Walking through edits to a nanobody against Prefoldin subunit 3

The target is Prefoldin subunit 3 from a fungus (Fungi incertae sedis); the sequence used may be only one domain of it. Prefoldin is a chaperone that helps deliver unfolded proteins to the cell's folding machinery.

Target sequence: MSETRQATDKPNSSAEAVLETNPRGIPKVQFVENVEEFISKSSAPVEVTLGKFQETVAKYKFMEINFLNRKKGLELKIPEISKTLTVVEYLVSKQDSDEPIETTFELNDTLWANATIKSTKTVNLWLGANVMLEYTLQEAKELLENKLDTNQNALKNVLEDLEFLREQVTTMEVNIARVYNWDVKRRRTLKTTSTV

The binder is a nanobody, a single antibody domain that meets its target mainly through three loops, CDR1, CDR2 and CDR3. Residues are numbered sequentially along each chain, not by an antibody scheme.

Starting binder sequence: QVKLEESGGGLVQAGRSLRLSCAASEHFSSLEMMGWFRQAPGKERESVAVIWLGSGSTSYADSVKGRFTISRDNAKKTLYLQMNSLKPEDTAVYYCAAIEKDSPSSVSWGQGTQVTVSS

Nothing here has been tested at the bench: the structures and the effects on binding are all computed.

In the starting model, the nanobody sits on a helical stretch of the target, roughly Gln54 to Leu76, and reaches a nearby loop around Ile26. The centre is greasy. Binder Val50 (CDR2), Ala97, Ile99 and Val107 (CDR3) and the framework residue Phe37 all rest against target Phe62. Around this lies a more polar rim: binder Glu32 (CDR1) pairs with target Arg70 and hydrogen-bonds to Asn66, while binder Trp52 (CDR2) covers Ile65 and Asn69 and also hydrogen-bonds to Asn66. At the far edge, binder Ser105 (CDR3) touches Ile26. Each step below changes the working design, meaning the best one so far.

Step 1. Following Met33Leu/Ala98Ile/Pro104Glu, the complex with the target is predicted to be about equally stable. Met33, in CDR1, lies against target Phe62, Ile65 and Asn66; Leu33 keeps the first and last but loses Ile65. In CDR3, Ile98 only grazes Phe62, as Ala98 did. Glu104 forms a salt bridge with target Arg70, where Pro104 made only slight contact. Meanwhile, binder Glu32 loses its own salt bridge to that same arginine, along with its contacts to Asn66. One acid seems to stand in for the other, which would fit a level result. The working design stays as it was.

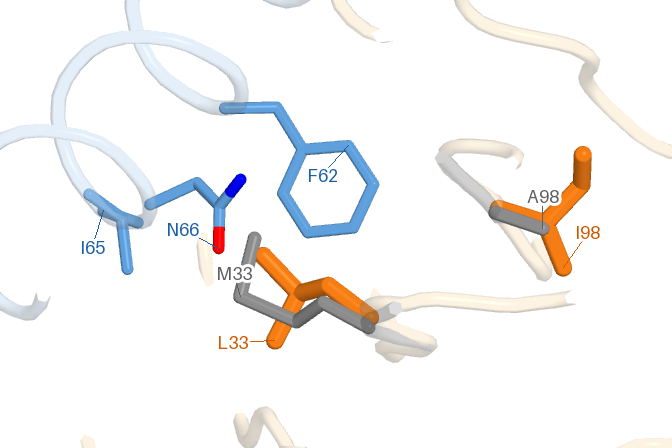
Close-up of Met33Leu and Ala98Ile with target residues Phe62, Ile65 and Asn66; the old side chain is gray, the new one orange and the target's residues blue. Each close-up shows one of several predicted models, with close polar atoms joined by dashes; the discussion ignores those that don't recur across predictions.

Step 2. The verdict on Gly35Ser/Val107Leu is unchanged binding, as far as the model can tell. Gly35 sits at the end of CDR1, just within reach of target Phe62, and Ser35 makes fuller contact with that ring. In CDR3, Leu107 rests on Lys59 and Phe62 just as Val107 did. Binder Pro104 also gains contact with Phe67, but Glu32 loses its hydrogen bond and packing at Asn66, and Phe37 loses Ala58. Both new side chains are modest in size, so the centre probably absorbs them, with gains and losses roughly cancelling. Neither edit is carried forward.

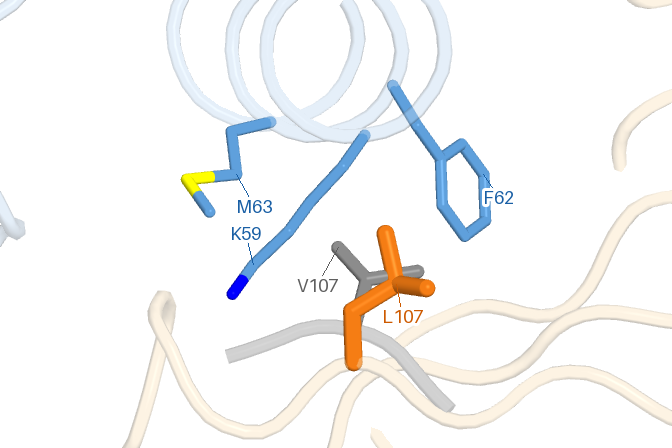
Close-up of Val107Leu with target residues Lys59, Phe62 and Met63.

Step 3. The binding outcome for Glu32Thr/Ser105Leu, with the working design as the point of comparison, is a predicted loss, and a large one. Before the edits, Glu32 pairs with target Arg70 and hydrogen-bonds to Asn66, while Ser105 touches Ile26. Afterwards the model finds no dependable placement for either residue, so there are no new contacts to read. Threonine carries no charge to offer Arg70, which may be part of the problem, but the two edits came together and their effects can't be separated. The working design is kept.

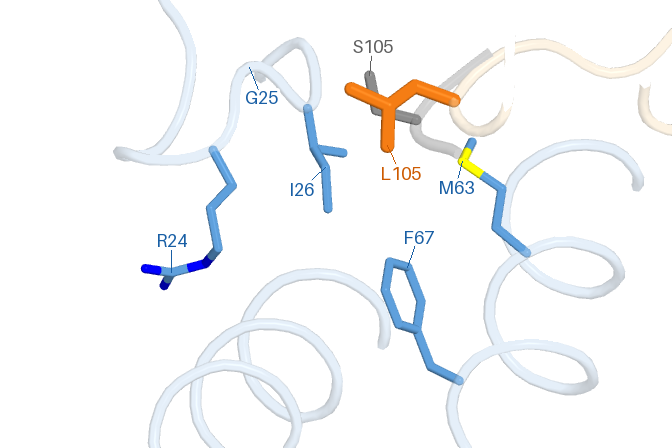
Close-up of Ser105Leu with target residues Arg24, Gly25, Ile26, Met63 and Phe67.

Step 4. Quick pass on Trp52His: it is predicted to help binding. Trp52, in CDR2, spreads over target Ile65 and Asn69 and hydrogen-bonds to Asn66. His52 gives up Ile65 and the bond to Asn66, and instead both packs against and hydrogen-bonds to Asn69. Nearby, binder Pro104 gains contact with Phe67 and Arg70, and Glu44 is no longer close to the like-charged Glu173, though Phe37 loses Ala58. A smaller, more polar ring probably suits this asparagine-lined patch better than a bulky indole. With only one edit made, the predicted gain belongs to it. His52 joins the working design.

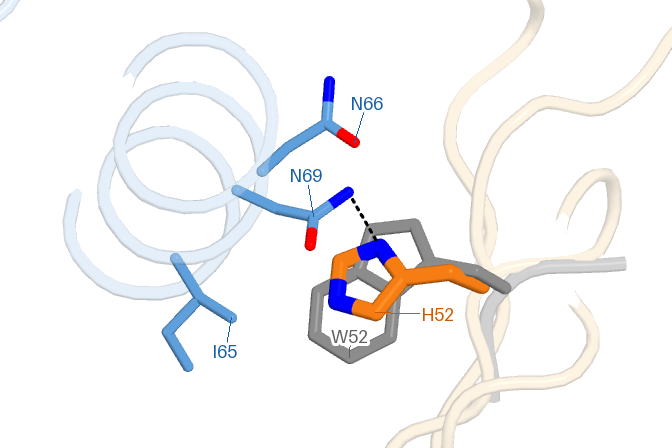
Close-up of Trp52His with target residues Ile65, Asn66 and Asn69.

Step 5. Against the working design, Val50Gln/Ile99Gln/Ser106Thr likely loses on binding. Val50 and Ile99 both face the greasy centre. Gln50 still covers target Phe62 and Ile65; Gln99 still covers Phe62, Met63 and Asn66, and adds a hydrogen bond to Asn66. Thr106 has no lasting contact, where Ser106 had a slight one with Met63. Elsewhere, His52 loses its hold on Asn69. Putting polar amides against Phe62 and its neighbours may cost more than one new hydrogen bond returns, though no single edit can be blamed. None is kept.

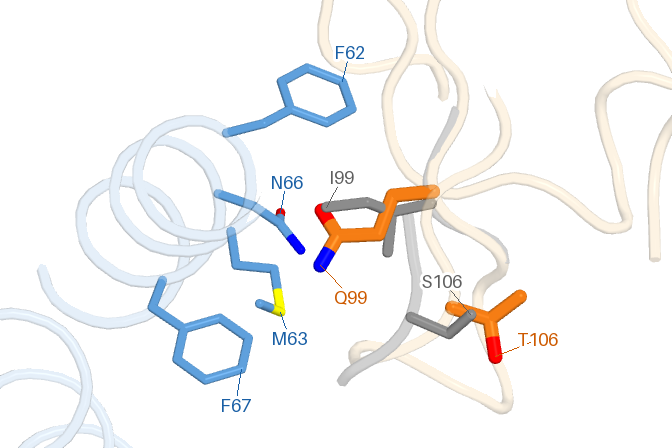
Close-up of Ile99Gln and Ser106Thr with target residues Phe62, Met63, Asn66 and Phe67.

Step 6. Versus the working design, Ala97Val/Ile99Val/Val107Trp is predicted to bind far worse. All three positions are in CDR3 and meet at target Phe62; Ile99 also reaches Met63 and Asn66, and Val107 reaches Lys59. With the edits in place, the model can't position the loop reliably, so the new contacts are unknown. A tryptophan is much larger than a valine and could crowd this close-fitting centre, but the other two edits may contribute. The working design carries on unaltered.

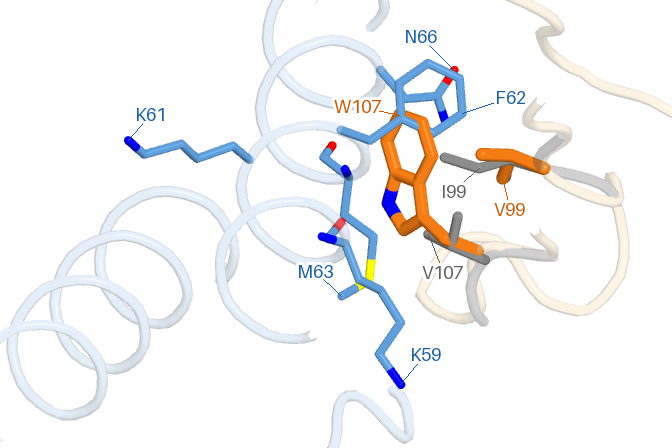
Close-up of Val107Trp and Ile99Val, laid onto the earlier design's pose, with target residues Lys59, Lys61, Phe62, Met63 and Asn66.

Step 7. Following Gly35Tyr, the complex with the target is predicted to be far less stable. Gly35 has no side chain and only brushes target Phe62. With Tyr35, the model no longer arrives at a trustworthy arrangement. The likeliest reason is size: a large ring is being asked to fit where there was almost nothing. This edit was made alone, so the large predicted loss is its own. Gly35 remains.

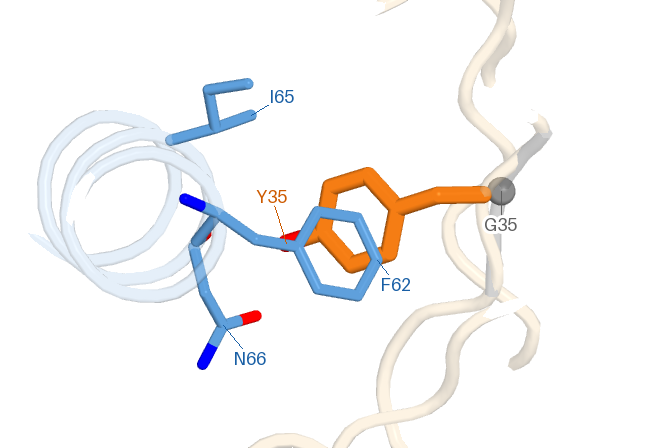
Close-up of Gly35Tyr, laid onto the earlier design's pose, with target residues Phe62, Ile65 and Asn66.

Step 8. The verdict on Val50Ala/Pro104Phe/Ser105Ala is reduced binding, by prediction. Val50 sits firmly against target Phe62 and Ile65, whereas Ala50 only skims them. The CDR3 edits change less on paper: Phe104 touches Phe67 and Arg70 as Pro104 did, and Ala105 still meets Ile26. Phe37 even regains Ala58. The clearest change is the lost bulk at position 50, which may account for the result, but the trio was not tested apart. All three edits are dropped.

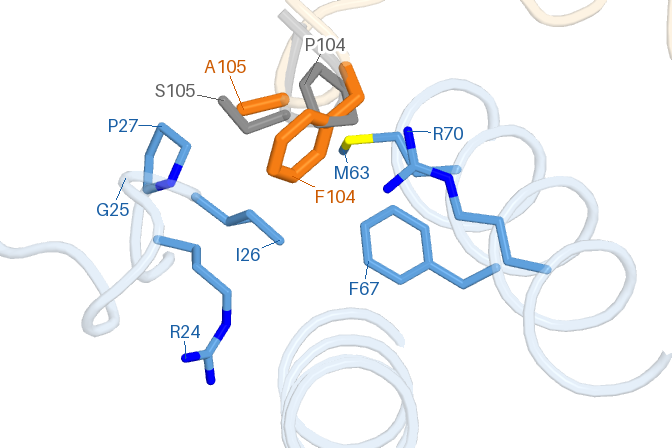
Close-up of Pro104Phe and Ser105Ala with target residues Arg24, Gly25, Ile26, Pro27, Met63, Phe67 and Arg70.

Step 9. The binding outcome for Met33Gly/Ser105Leu/Ser106Lys, with the working design as the point of comparison, is a predicted gain. Gly33 surrenders most of what Met33 had on target Phe62, Ile65 and Asn66. Leu105 keeps Ile26 and adds Met63, while Lys106 finds no lasting partner. The whole binder also shifts: the backbone of Val50 now hydrogen-bonds to Asn69, Val50 reaches Asn66, and His52 reaches Arg70. In exchange, Glu32 loses Asn66 and Arg45 loses Ala58. A greasy side chain between Ile26 and Met63 is a plausible help, yet Leu105 also appeared in the failed pair of step 3, so it isn't sufficient by itself. All three edits enter the working design.

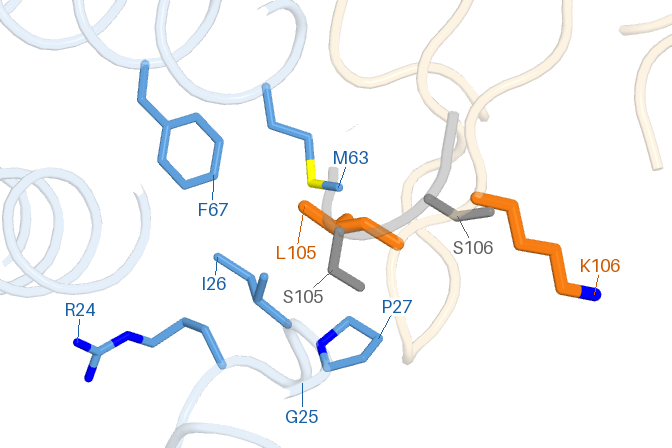
Close-up of Ser105Leu and Ser106Lys with target residues Arg24, Gly25, Ile26, Pro27, Met63 and Phe67.

Step 10. Quick pass on Ser57Ile/Leu105Ile: the pair seems to help binding again, according to the model. In CDR2, Ser57 hydrogen-bonds to the backbone of target Asn69 and Gly73. Ile57 trades those bonds for packing over Asn69, Lys72 and Gly73. In CDR3, Ile105 leaves Met63 but stays on Ile26, adds Gly25, and forms a backbone-to-backbone hydrogen bond with it. Pro104 gains Leu19 and Trp109 gains Lys59, while the backbone of Thr58 loses its bond to Lys72. Broader nonpolar cover at both edges probably helps, though the credit can't be divided. Both edits are carried forward.

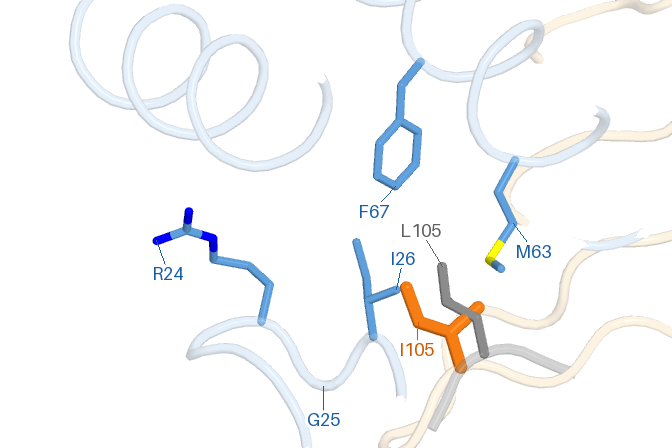
Close-up of Leu105Ile with target residues Arg24, Gly25, Ile26, Met63 and Phe67.

Step 11. Against the working design, Ser55Met/Ile99Val likely loses on binding. Ser55, in CDR2, makes only slight contact with target Asn69 and Gly73; Met55 gains Arg70, Gly73 and Leu74. Val99 keeps Phe62 but, being shorter, lets go of Met63 and Asn66. Around them, His52 loses Asn66 and Asn69, and Val50 loses Asn66, while Glu32 regains Asn66. The new contacts at the rim apparently don't repay what is lost nearer the centre. Neither edit stays.

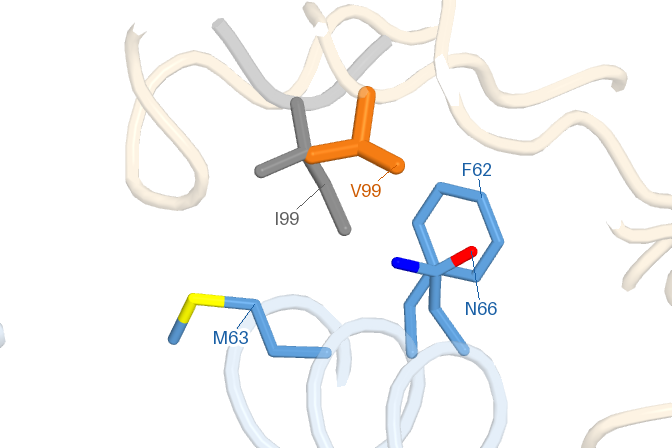
Close-up of Ile99Val with target residues Phe62, Met63 and Asn66.

Step 12. Versus the working design, Met34Trp/Val50Leu is predicted to bind worse. Met34, in CDR1, only grazes target Phe62, and Trp34 has no steady contact at all. Leu50 still covers Phe62 and Ile65, but it loses Asn66 and the backbone hydrogen bond to Asn69. Ile105 picks up Met63 and Phe67 without rescuing the design. The extra bulk may push the CDR2 backbone out of place, though which edit does so is unclear. The working design is unchanged.

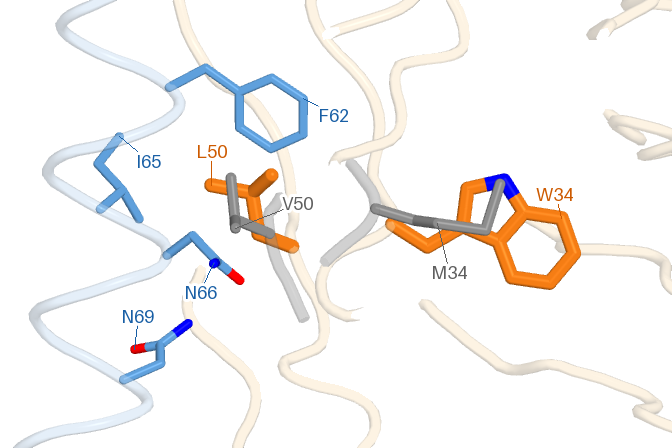
Close-up of Val50Leu and Met34Trp with target residues Phe62, Ile65, Asn66 and Asn69.

Step 13. Following Gly35Asp, the complex with the target is predicted to be far less stable. Asp35 does gain contact with target Phe62, more than Gly35 had. But neighbouring Val50 loses Phe62, Asn66 and its backbone hydrogen bond to Asn69. New contacts at the edges, Glu44 to Gln54 and Ile105 to Met63, don't make up for this. A negative charge beside a greasy ring is a poor match, which is the probable cause, and here the edit stands alone. Gly35 is retained.

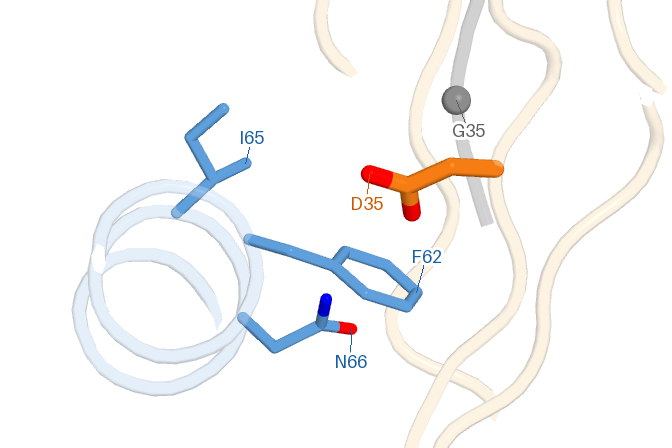
Close-up of Gly35Asp with target residues Phe62, Ile65 and Asn66.

Step 14. The verdict on Glu32Thr/His52Asp/Ile57His is unchanged binding, again by prediction. Thr32 gives up the salt bridge to target Arg70, though its backbone now hydrogen-bonds there. Asp52 supplies a salt bridge to Arg70 of its own and a hydrogen bond to Asn66, still resting on Asn69. His57 covers Asn69, Lys72 and Gly73, as Ile57 did. The negative charge facing Arg70 has in effect moved from one loop to another, which may be why the total holds steady. A tie replaces nothing, so the working design stands.

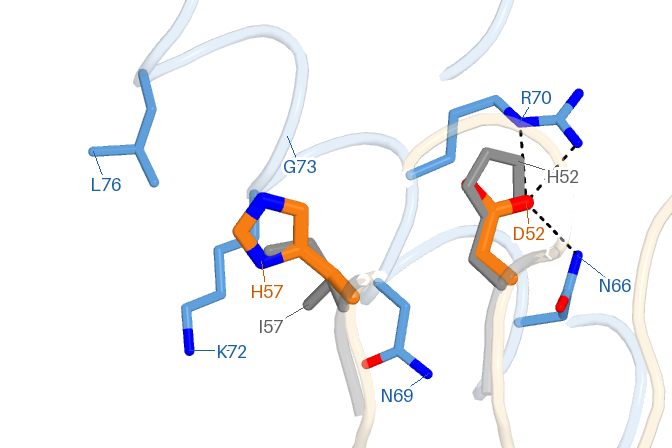
Close-up of Ile57His and His52Asp with target residues Asn66, Asn69, Arg70, Lys72, Gly73 and Leu76.

Step 15. The binding outcome for Val50Tyr/Ala98Tyr/Ser103Phe, with the working design as the point of comparison, is a large predicted loss. Tyr50 looks productive: it holds target Phe62, Ile65 and Asn66, adds Asn69, and hydrogen-bonds to Asn66. Phe103 gains Arg24 and Phe67, while Tyr98 merely grazes Phe62. Yet the backbone bond from position 50 to Asn69 is gone, His52 loses Asn66 and Arg70, and Ile57 loses Asn69. Three large rings may disturb the fit around them, but the contacts alone don't explain so big a drop. None of the edits is adopted.

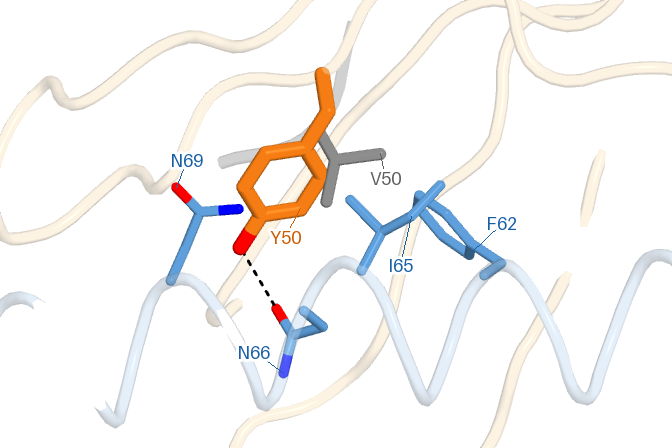
Close-up of Val50Tyr with target residues Phe62, Ile65, Asn66 and Asn69.

The best design overall is therefore the one from step 10. It differs from the start by Met33Gly, Trp52His, Ser57Ile, Ser105Ile and Ser106Lys, and is predicted to bind far better, with a confidently modelled interface.

Final binder sequence: QVKLEESGGGLVQAGRSLRLSCAASEHFSSLEGMGWFRQAPGKERESVAVIHLGSGITSYADSVKGRFTISRDNAKKTLYLQMNSLKPEDTAVYYCAAIEKDSPIKVSWGQGTQVTVSS

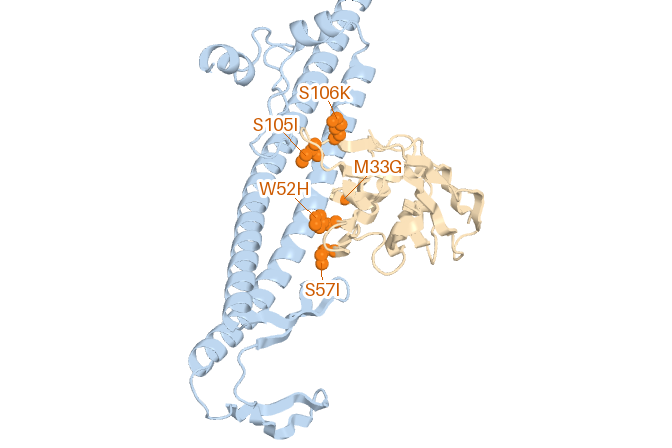
The whole final complex, with the target pale blue, the binder pale orange and the side chains that differ from the start shown as orange spheres.

What does this target want from a binder? Above all, the predictions favor a compact, nonpolar centre over target Phe62. Binder position 35 gives the firmest lesson: keep it glycine, since tyrosine and aspartate each failed badly alone, although serine was tolerated in a pair. Val50 and Ile99 are best left as they are. Every replacement tried there fell short, whether smaller, larger or more polar, but always alongside other edits.

Around the centre, the target offers Asn66, Asn69 and Arg70. Position 52 favors a modest polar side chain: histidine beat tryptophan outright, and aspartate held level within a group. An acid facing Arg70 looks useful, from position 32 or 52, but it isn't proven essential. At the edges, isoleucine at 57 and 105 offers nonpolar cover for the Asn69 to Gly73 stretch and for the Gly25–Ile26 loop, with the credit shared between them.

The things to avoid are bulk or charge at position 35, and, more tentatively, large aromatic rings crowded into the centre. New contacts are no guarantee either: several edits gained some and were still predicted to bind worse, often while neighbouring residues lost theirs.